Engineer: The target is an ArnR1-like winged helix-turn-helix domain-containing protein from unclassified Nitrososphaerota.

Its sequence is: MSGELHIIDNILKQSVTGWGNRDWIDILENILETCENGSLKTHVKYRCNLGSQKTAQYMQFLQNHDLVESVRSSSSKLQMFKTTKTGKRYVEAYKQIERIFKER

The starting minibinder is: SRRERRRIGRRARRALRDALSAVLAEPNPSAALRERLRRRLRRFVARQPGLGPRRARALREGFEGYLDAIEN

Folding the sequences together gives this model.
């Protein structure tokens, strides 16, 4: 409970304005797209341009909210992260809103 | 107009962020809080007449999708 609140509190302090800036809602969507077909945490870090600590915080947050699930690769035993059906709905909602306001 | 859409978009982003922040600040937010925030977002959309009915529906669905996705 308290550790989860600290993670959420850290994410929420990253407030910015506009749809083109990287707010936490934009970062969540970026991670969820990256993980649609499964991804290593290190790949998420590099694809989403995040530090290691922030990547861990976002992944924990996403798992806690069932937007991403941990899966184990049968070949490497490395922990993979895959976007859930709920996480795909988050991505769809994000894109739907983005399209309304990013048109010229 | 494009200018009006951009203004509505900035306000929509703030409204969404504030609602999500309120839900996410609690590990188990109450049904009353969630419903209040859904009503607030619906009311925001209803007050945007320059948006048109198609875009207003899309925005409502987007807001509901966000809230549904993070409520588990």
């Amino acid at each position: 409970m308290s550790g989860e609140l600290h993670i959420i509190d850290n994410i929420l302090k990253q407030s910015v304005t506009g749809w083109g800036n990287r707010d936490w809602i934009d970062i969540l969507e970026n991670i969820l797209e990256t993980c649609e077909n499964g991804s290593l945490k290190t790949h998420v870090k590099y694809r989403c341009n995040l530090g290691s600590q922030k990547t861990a915080q976002y992944m924990q947050f996403l798992q806690n909210h069932d937007l991403v699930e941990s899966v184990r690769s049968s070949s490497s035993k490395l922990q993979m992260f895959k976007t859930t059906k709920t996480g795909k709905r988050y991505v769809e909602a994000y894109k739907q809103i983005e399209r309304i306001f990013k048109e010229r | 107009s494009r200018r009006e859409r951009r203004r509505i978009g900035r306000r929509a982003r703030r409204a969404l962020r504030d609602a999500l922040s309120a839900v996410l600040a609690e590990p188990n937010p109450s049904a009353a809080l969630r419903e209040r925030l859904r009503r607030r977002l619906r009311r925001f959309v209803a007050r945007q007449p320059g948006l048109g009915p198609r875009r207003a529906r899309a925005l409502r669905e987007g807001f509901e999708g966000y809230l549904d996705a993070i409520e588990n």

Analyst: All the structures and binding outcomes here are computed predictions, not measurements.

Engineer: What verdict would you give the binder mutation R2Q?

Analyst: Neutral; predicted binding is flat. In helix 1, arginine only grazes the target's E103 and R104, and glutamine is just as marginal against F101 and E103. Binder L16 and Y66 pick up contact with target I25, but the starting sequence remains the working design.

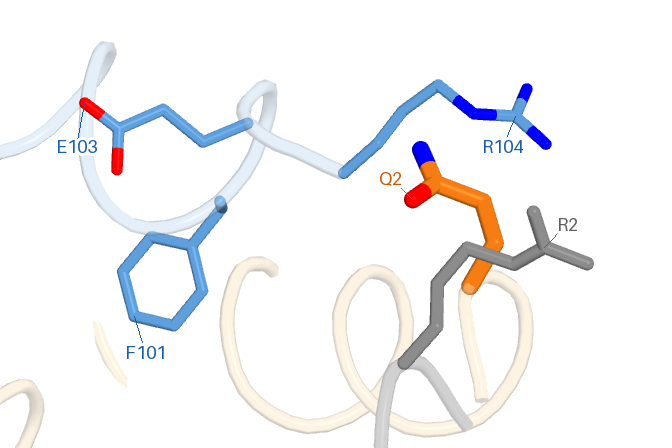
R2Q, with the old side chain in gray, the new one in orange, and target F101, E103 and R104 in blue. The close-ups each come from a single predicted structure, whose polar contacts are dashed; the description keeps to bonds found in a majority of the models.

Engineer: If we swap in A58T, does the binder hold onto the target any differently?

Analyst: Not really; the modelled hold is much as before. Alanine in helix 3 rests against target Q96 and I100 and makes a backbone hydrogen bond to Q96. Threonine keeps only the I100 contact, and binder I70 comes away from target Y90. Those losses carry no evident cost, and we keep alanine.

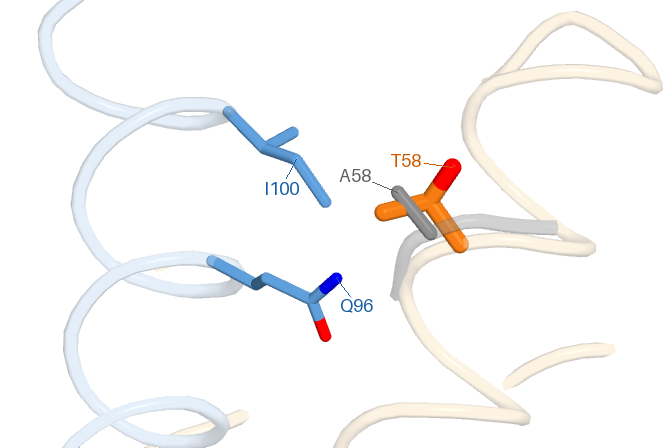
A58T beside target Q96 and I100.

Engineer: Is Y66V an upgrade?

Analyst: Yes, a large predicted upgrade. The helix 3 tyrosine lies against target Y90, A93, Y94 and I97, and valine keeps all but I97. Binder L16 now meets target Y94, while binder R5 hydrogen bonds to the backbone of target E103. A compact hydrophobic side chain may fit beside the target's tyrosines more easily than another bulky ring. This candidate becomes the working design.

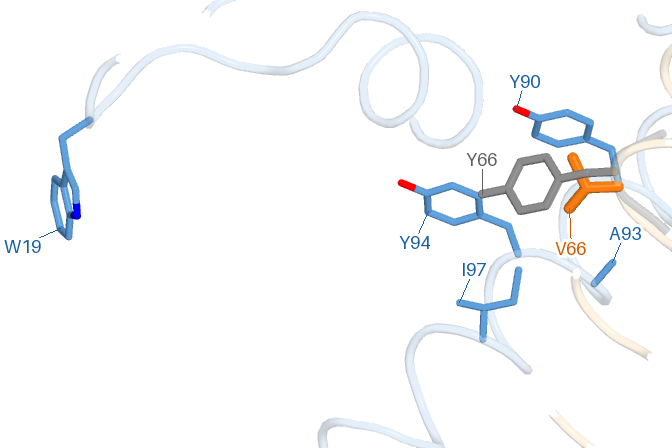
Y66V among target Y90, A93, Y94 and I97.

Engineer: Is the candidate with A58Q and V66I predicted to bind more strongly?

Analyst: No, it appears comparable. Glutamine preserves alanine's backbone hydrogen bond to target Q96 and its contact with I100. Isoleucine meets the same target residues as valine, although binder L16 loses target Y94. The site seems to tolerate a slightly larger branched side chain. Neither mutation is kept.

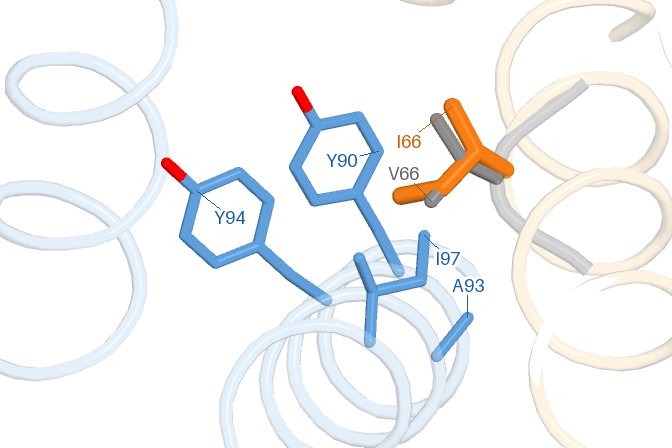
V66I with target Y90, A93, Y94 and I97.

Engineer: Should G9E with V66S be considered a downgrade from the working design?

Analyst: Yes, a large downgrade in the prediction. Serine gives up valine's packing and only brushes target A93. In helix 1, glutamate leans on target F101, which glycine hardly reaches. Binder R13 gains a salt bridge to target E98, but binder R5 and R55 lose their links to target E103, and binder A58 its hydrogen bond to target Q96. Lost hydrophobic packing at 66 or a charge beside F101 could each be responsible. We drop both.

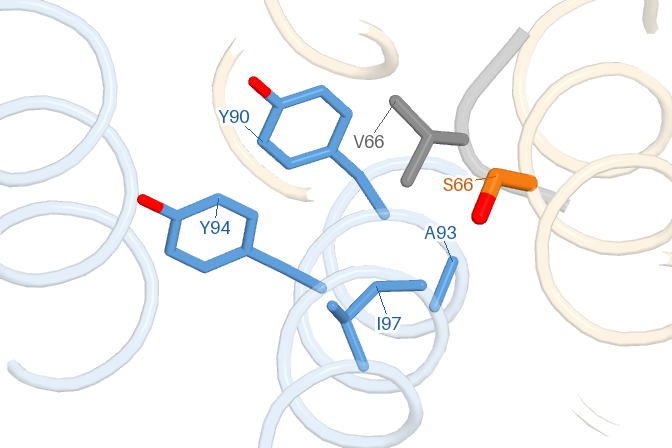
V66S with target Y90, A93, Y94 and I97.

Engineer: What is your verdict on L16V?

Analyst: Strongly unfavourable; predicted binding falls sharply. This helix 1 residue trades target Y94 for I25. Binder V66 also loses Y94, though binder L20 gains target Y90. Valine may be too short to fill leucine's space, and it is generally less comfortable in a helix. Leucine stays.

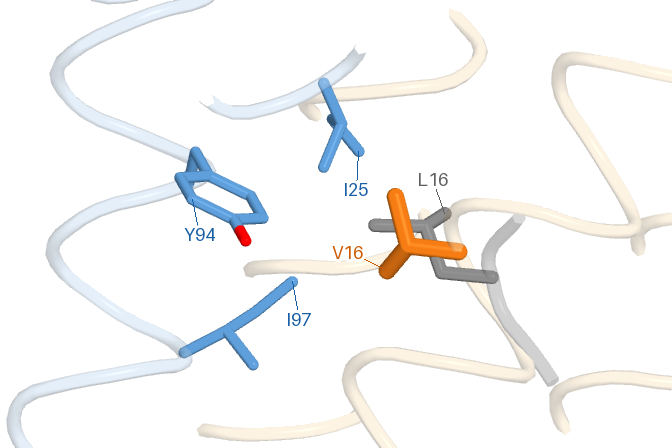
L16V near target I25, Y94 and I97.

Engineer: If we swap in L24A and I70L, does the hold change?

Analyst: Yes, the binder is predicted to hold on better. In helix 1, alanine keeps target I8 and F61 but releases W24. In helix 3, leucine lies against target H65, replacing isoleucine's packing with F61 and Y90 and its backbone hydrogen bond to H65. Binder L16 and L20 gain target I25 and binder L51 gains target F101, while binder V66 loses target Y94. The helices may settle better overall, but neither mutation can take sole credit. Both enter the working design.

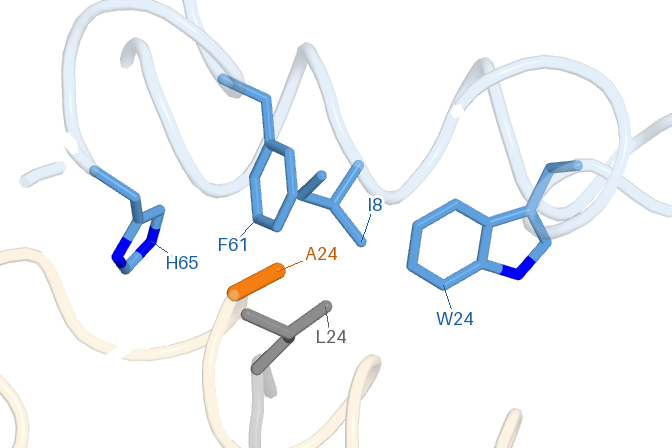
L24A among target I8, W24, F61 and H65.

Engineer: Is R34Y an upgrade?

Analyst: Yes, a predicted upgrade. Arginine in helix 2 has no stable target contact, and tyrosine only skims target H65. Binder L70 also gains target F61. The ring might help organise this edge of the interface, though such light contact hardly explains the gain. R34Y is carried forward.

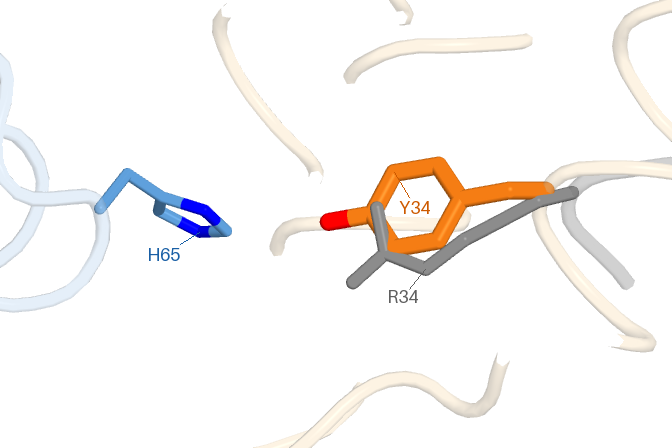
R34Y near target H65.

Engineer: Is the A69I candidate predicted to bind more strongly?

Analyst: No, it appears to bind more weakly. Alanine in helix 3 sits against target Y90, and isoleucine reaches R89 as well. Binder S21 gains a hydrogen bond to target W24, while binder E61 loses its own to target Q96. The added bulk may nudge the helix out of position, so we keep alanine.

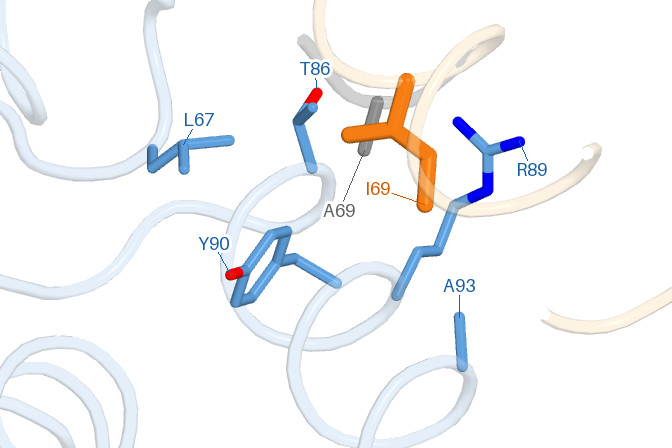
A69I beside target R89 and Y90.

Engineer: Should we count R17A as a downgrade?

Analyst: No, the prediction is essentially a lateral move. The helix 1 arginine forms a salt bridge with target D23 and lies along W24 and I25, all of which alanine scarcely reaches. The contacts don't explain why that costs so little. The working design keeps arginine.

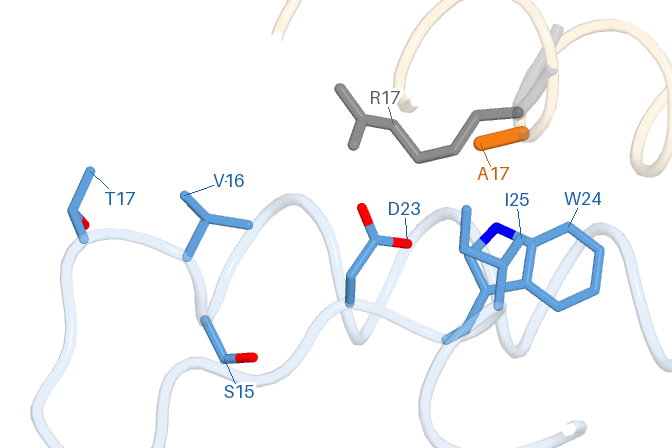
R17A with target D23, W24 and I25.

Engineer: How would you judge A25R for binding?

Analyst: Neutral; computed binding is level. Alanine in helix 1 makes no lasting target contact, and arginine only brushes target L5, D9 and L12, without a steady salt bridge to the aspartate. We leave it out.

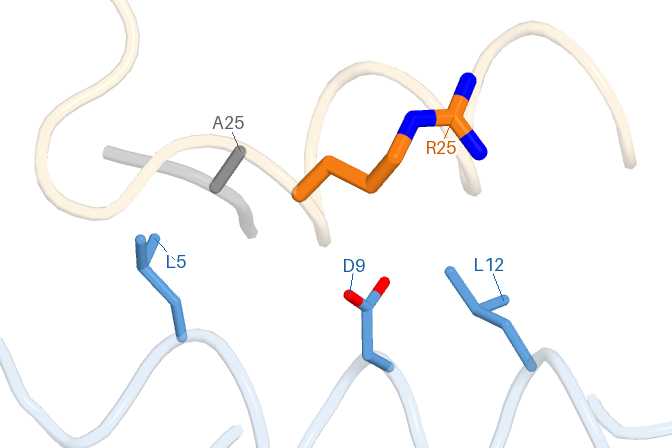
A25R near target L5, D9 and L12.

Engineer: With R6K and E26R swapped in, does the binder hold on any differently?

Analyst: Not really; the expected hold is about the same. Lysine in helix 1 loses arginine's salt bridge to target E103. At loop position 26, arginine just reaches target E4, where glutamate has no steady partner. These charges may be too exposed to matter much. Neither mutation is adopted.

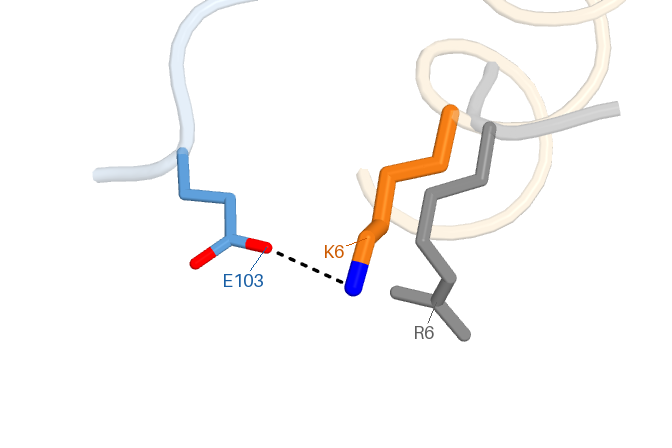
R6K near target E103.

Engineer: Is A25V an upgrade?

Analyst: No, more of a predicted sidegrade. Valine adds a glancing contact with target L5 that alanine lacks. Together with the arginine result, this suggests that position 25 is peripheral. Alanine stays.

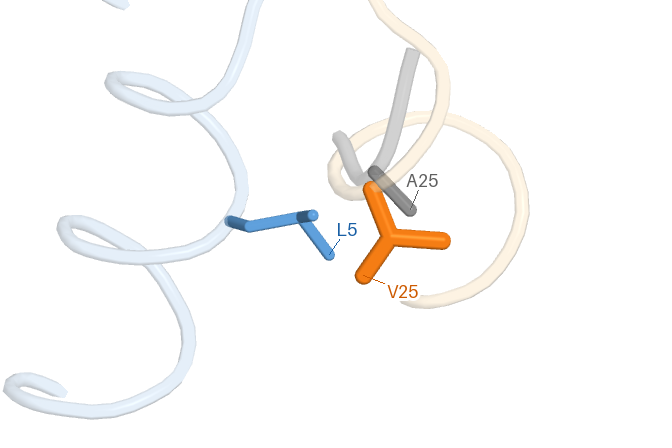
A25V near target L5.

Engineer: Is R55V predicted to strengthen binding?

Analyst: No, it looks comparable. The helix 3 arginine rests on target I100, while the shorter valine only grazes it. Binder R5 gains a hydrogen bond to the I100 backbone, which may compensate. The working design is unchanged.

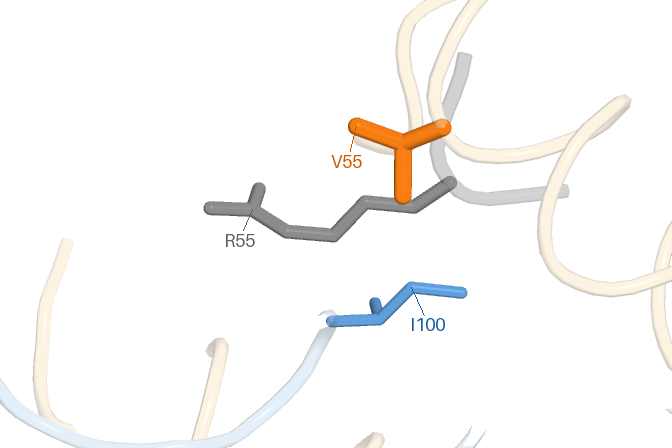
R55V beside target I100.

Engineer: Would L51I be a downgrade from the working design?

Analyst: No, it is modelled as a lateral move. This loop leucine touches target F101, and isoleucine has no persistent target contact. Binder I8, A12 and L59 also cover F101 in the working design, perhaps making the loop's share dispensable. We retain leucine.

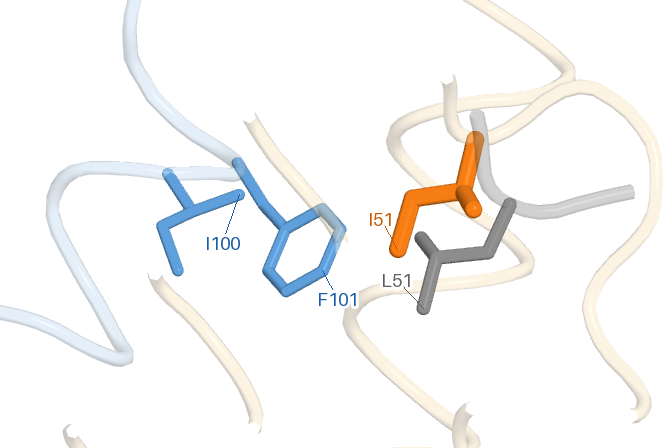
L51I near target I100 and F101.

Engineer: What verdict does G9A get?

Analyst: Neutral; predicted binding is flat. Alanine's methyl group turns glycine's faint contact with target F101 into packing. There seems to be room for a small side chain here but little reward, so glycine stays.

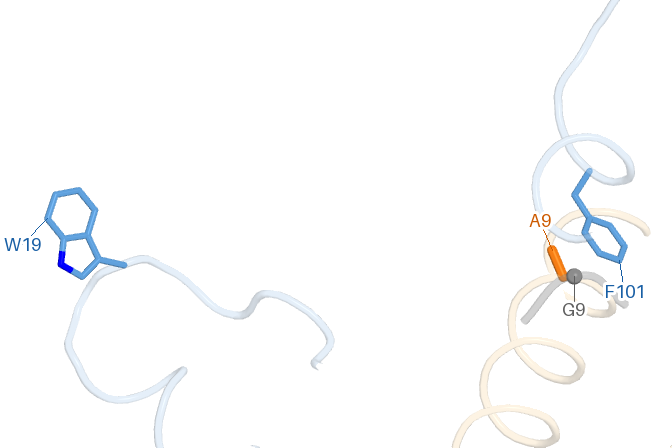
G9A with target W19 and F101.

Engineer: If we swap in R6H, is the hold any different?

Analyst: Not really; it is predicted to be much as before. Histidine gives up the salt bridge to target E103 and skims F101, while binder N72 gains a hydrogen bond to the backbone of target H65. As with lysine, the bridge looks optional. We keep arginine.

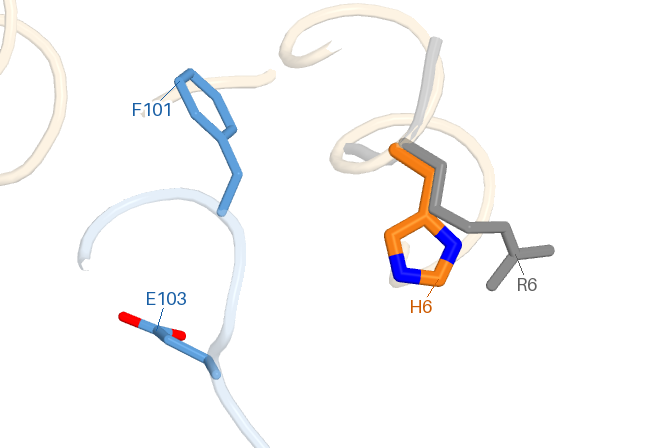
R6H near target F101 and E103.

Engineer: Is A24I with L70Q an upgrade?

Analyst: No, a predicted downgrade. Isoleucine adds target W24 to alanine's contact with F61. Glutamine keeps leucine's contacts with target F61 and H65 and adds a hydrogen bond to H65, but loses Y90. Renewed bulk at 24 or a polar group in the aromatic patch around 70 could be the cause; this candidate cannot separate them. Neither is kept.

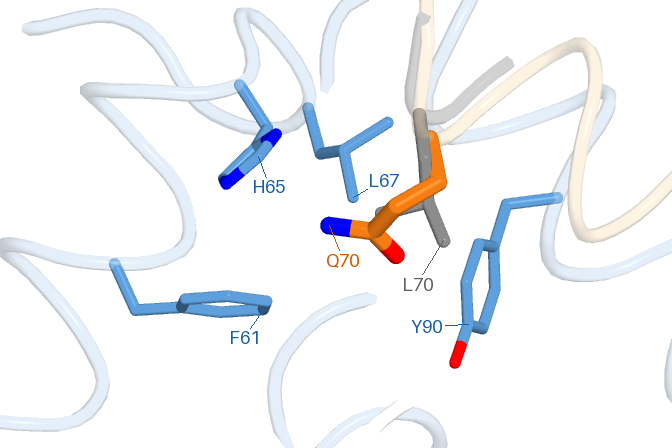
L70Q among target F61, H65, L67 and Y90.

Engineer: Is the R13F candidate predicted to bind more strongly?

Analyst: No, it appears comparable. The helix 1 arginine forms a salt bridge with target D26, whereas phenylalanine nestles against R22, Y94, I97 and E98. The new packing may simply offset the lost charge pair. Arginine stays.

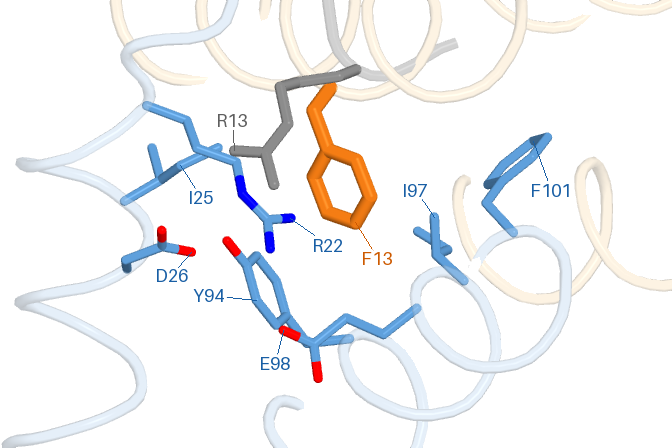
R13F among target R22, D26, Y94, I97 and E98.

Engineer: Which design is best overall?

Analyst: The one carrying L24A, R34Y, Y66V and I70L. It is predicted to bind far better than the start, and its interface is modelled with confidence.

Its sequence is: SRRERRRIGRRARRALRDALSAVAAEPNPSAALYERLRRRLRRFVARQPGLGPRRARALREGFEGVLDALEN

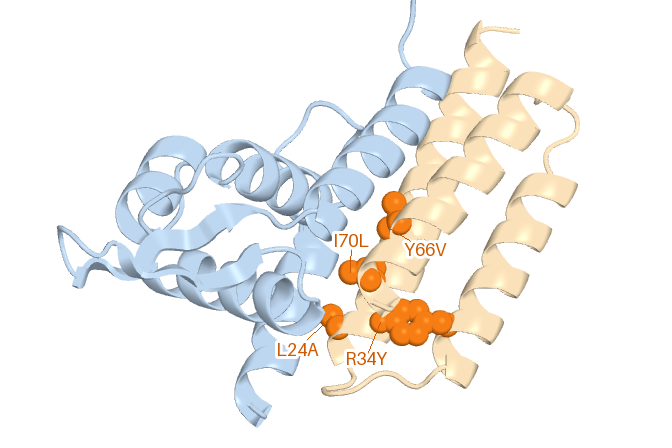
The whole final complex, with the target in pale blue, the binder in pale orange, and side chains that differ from the start as orange spheres.

Engineer: What does this target want from a binder?

Analyst: The predictions favour a closely fitted hydrophobic face on helices 1 and 3. Binder L16 meets target Y94, binder L20 covers target W24 and I25, and binder V66 and A69 sit against target Y90. Binder I8, A12, L59 and F63 cover the target's I97, I100 and F101 patch, though no candidate varies them.

Size appears to matter. The preferred choices are a compact branched side chain at 66, valine or perhaps isoleucine, with leucine at 16 and alanine at 69. Near target F61 and H65, the predictions favour alanine at 24 and leucine at 70 as a pair, along with tyrosine at 34. The salt bridges from binder positions 6, 13 and 17 can each be given up with little predicted effect.

They argue against tyrosine at 66, valine at 16 and isoleucine at 69. Polar replacements at 66 and 70 also look risky, although each is seen only alongside another mutation, G9E or A24I, that may share the blame.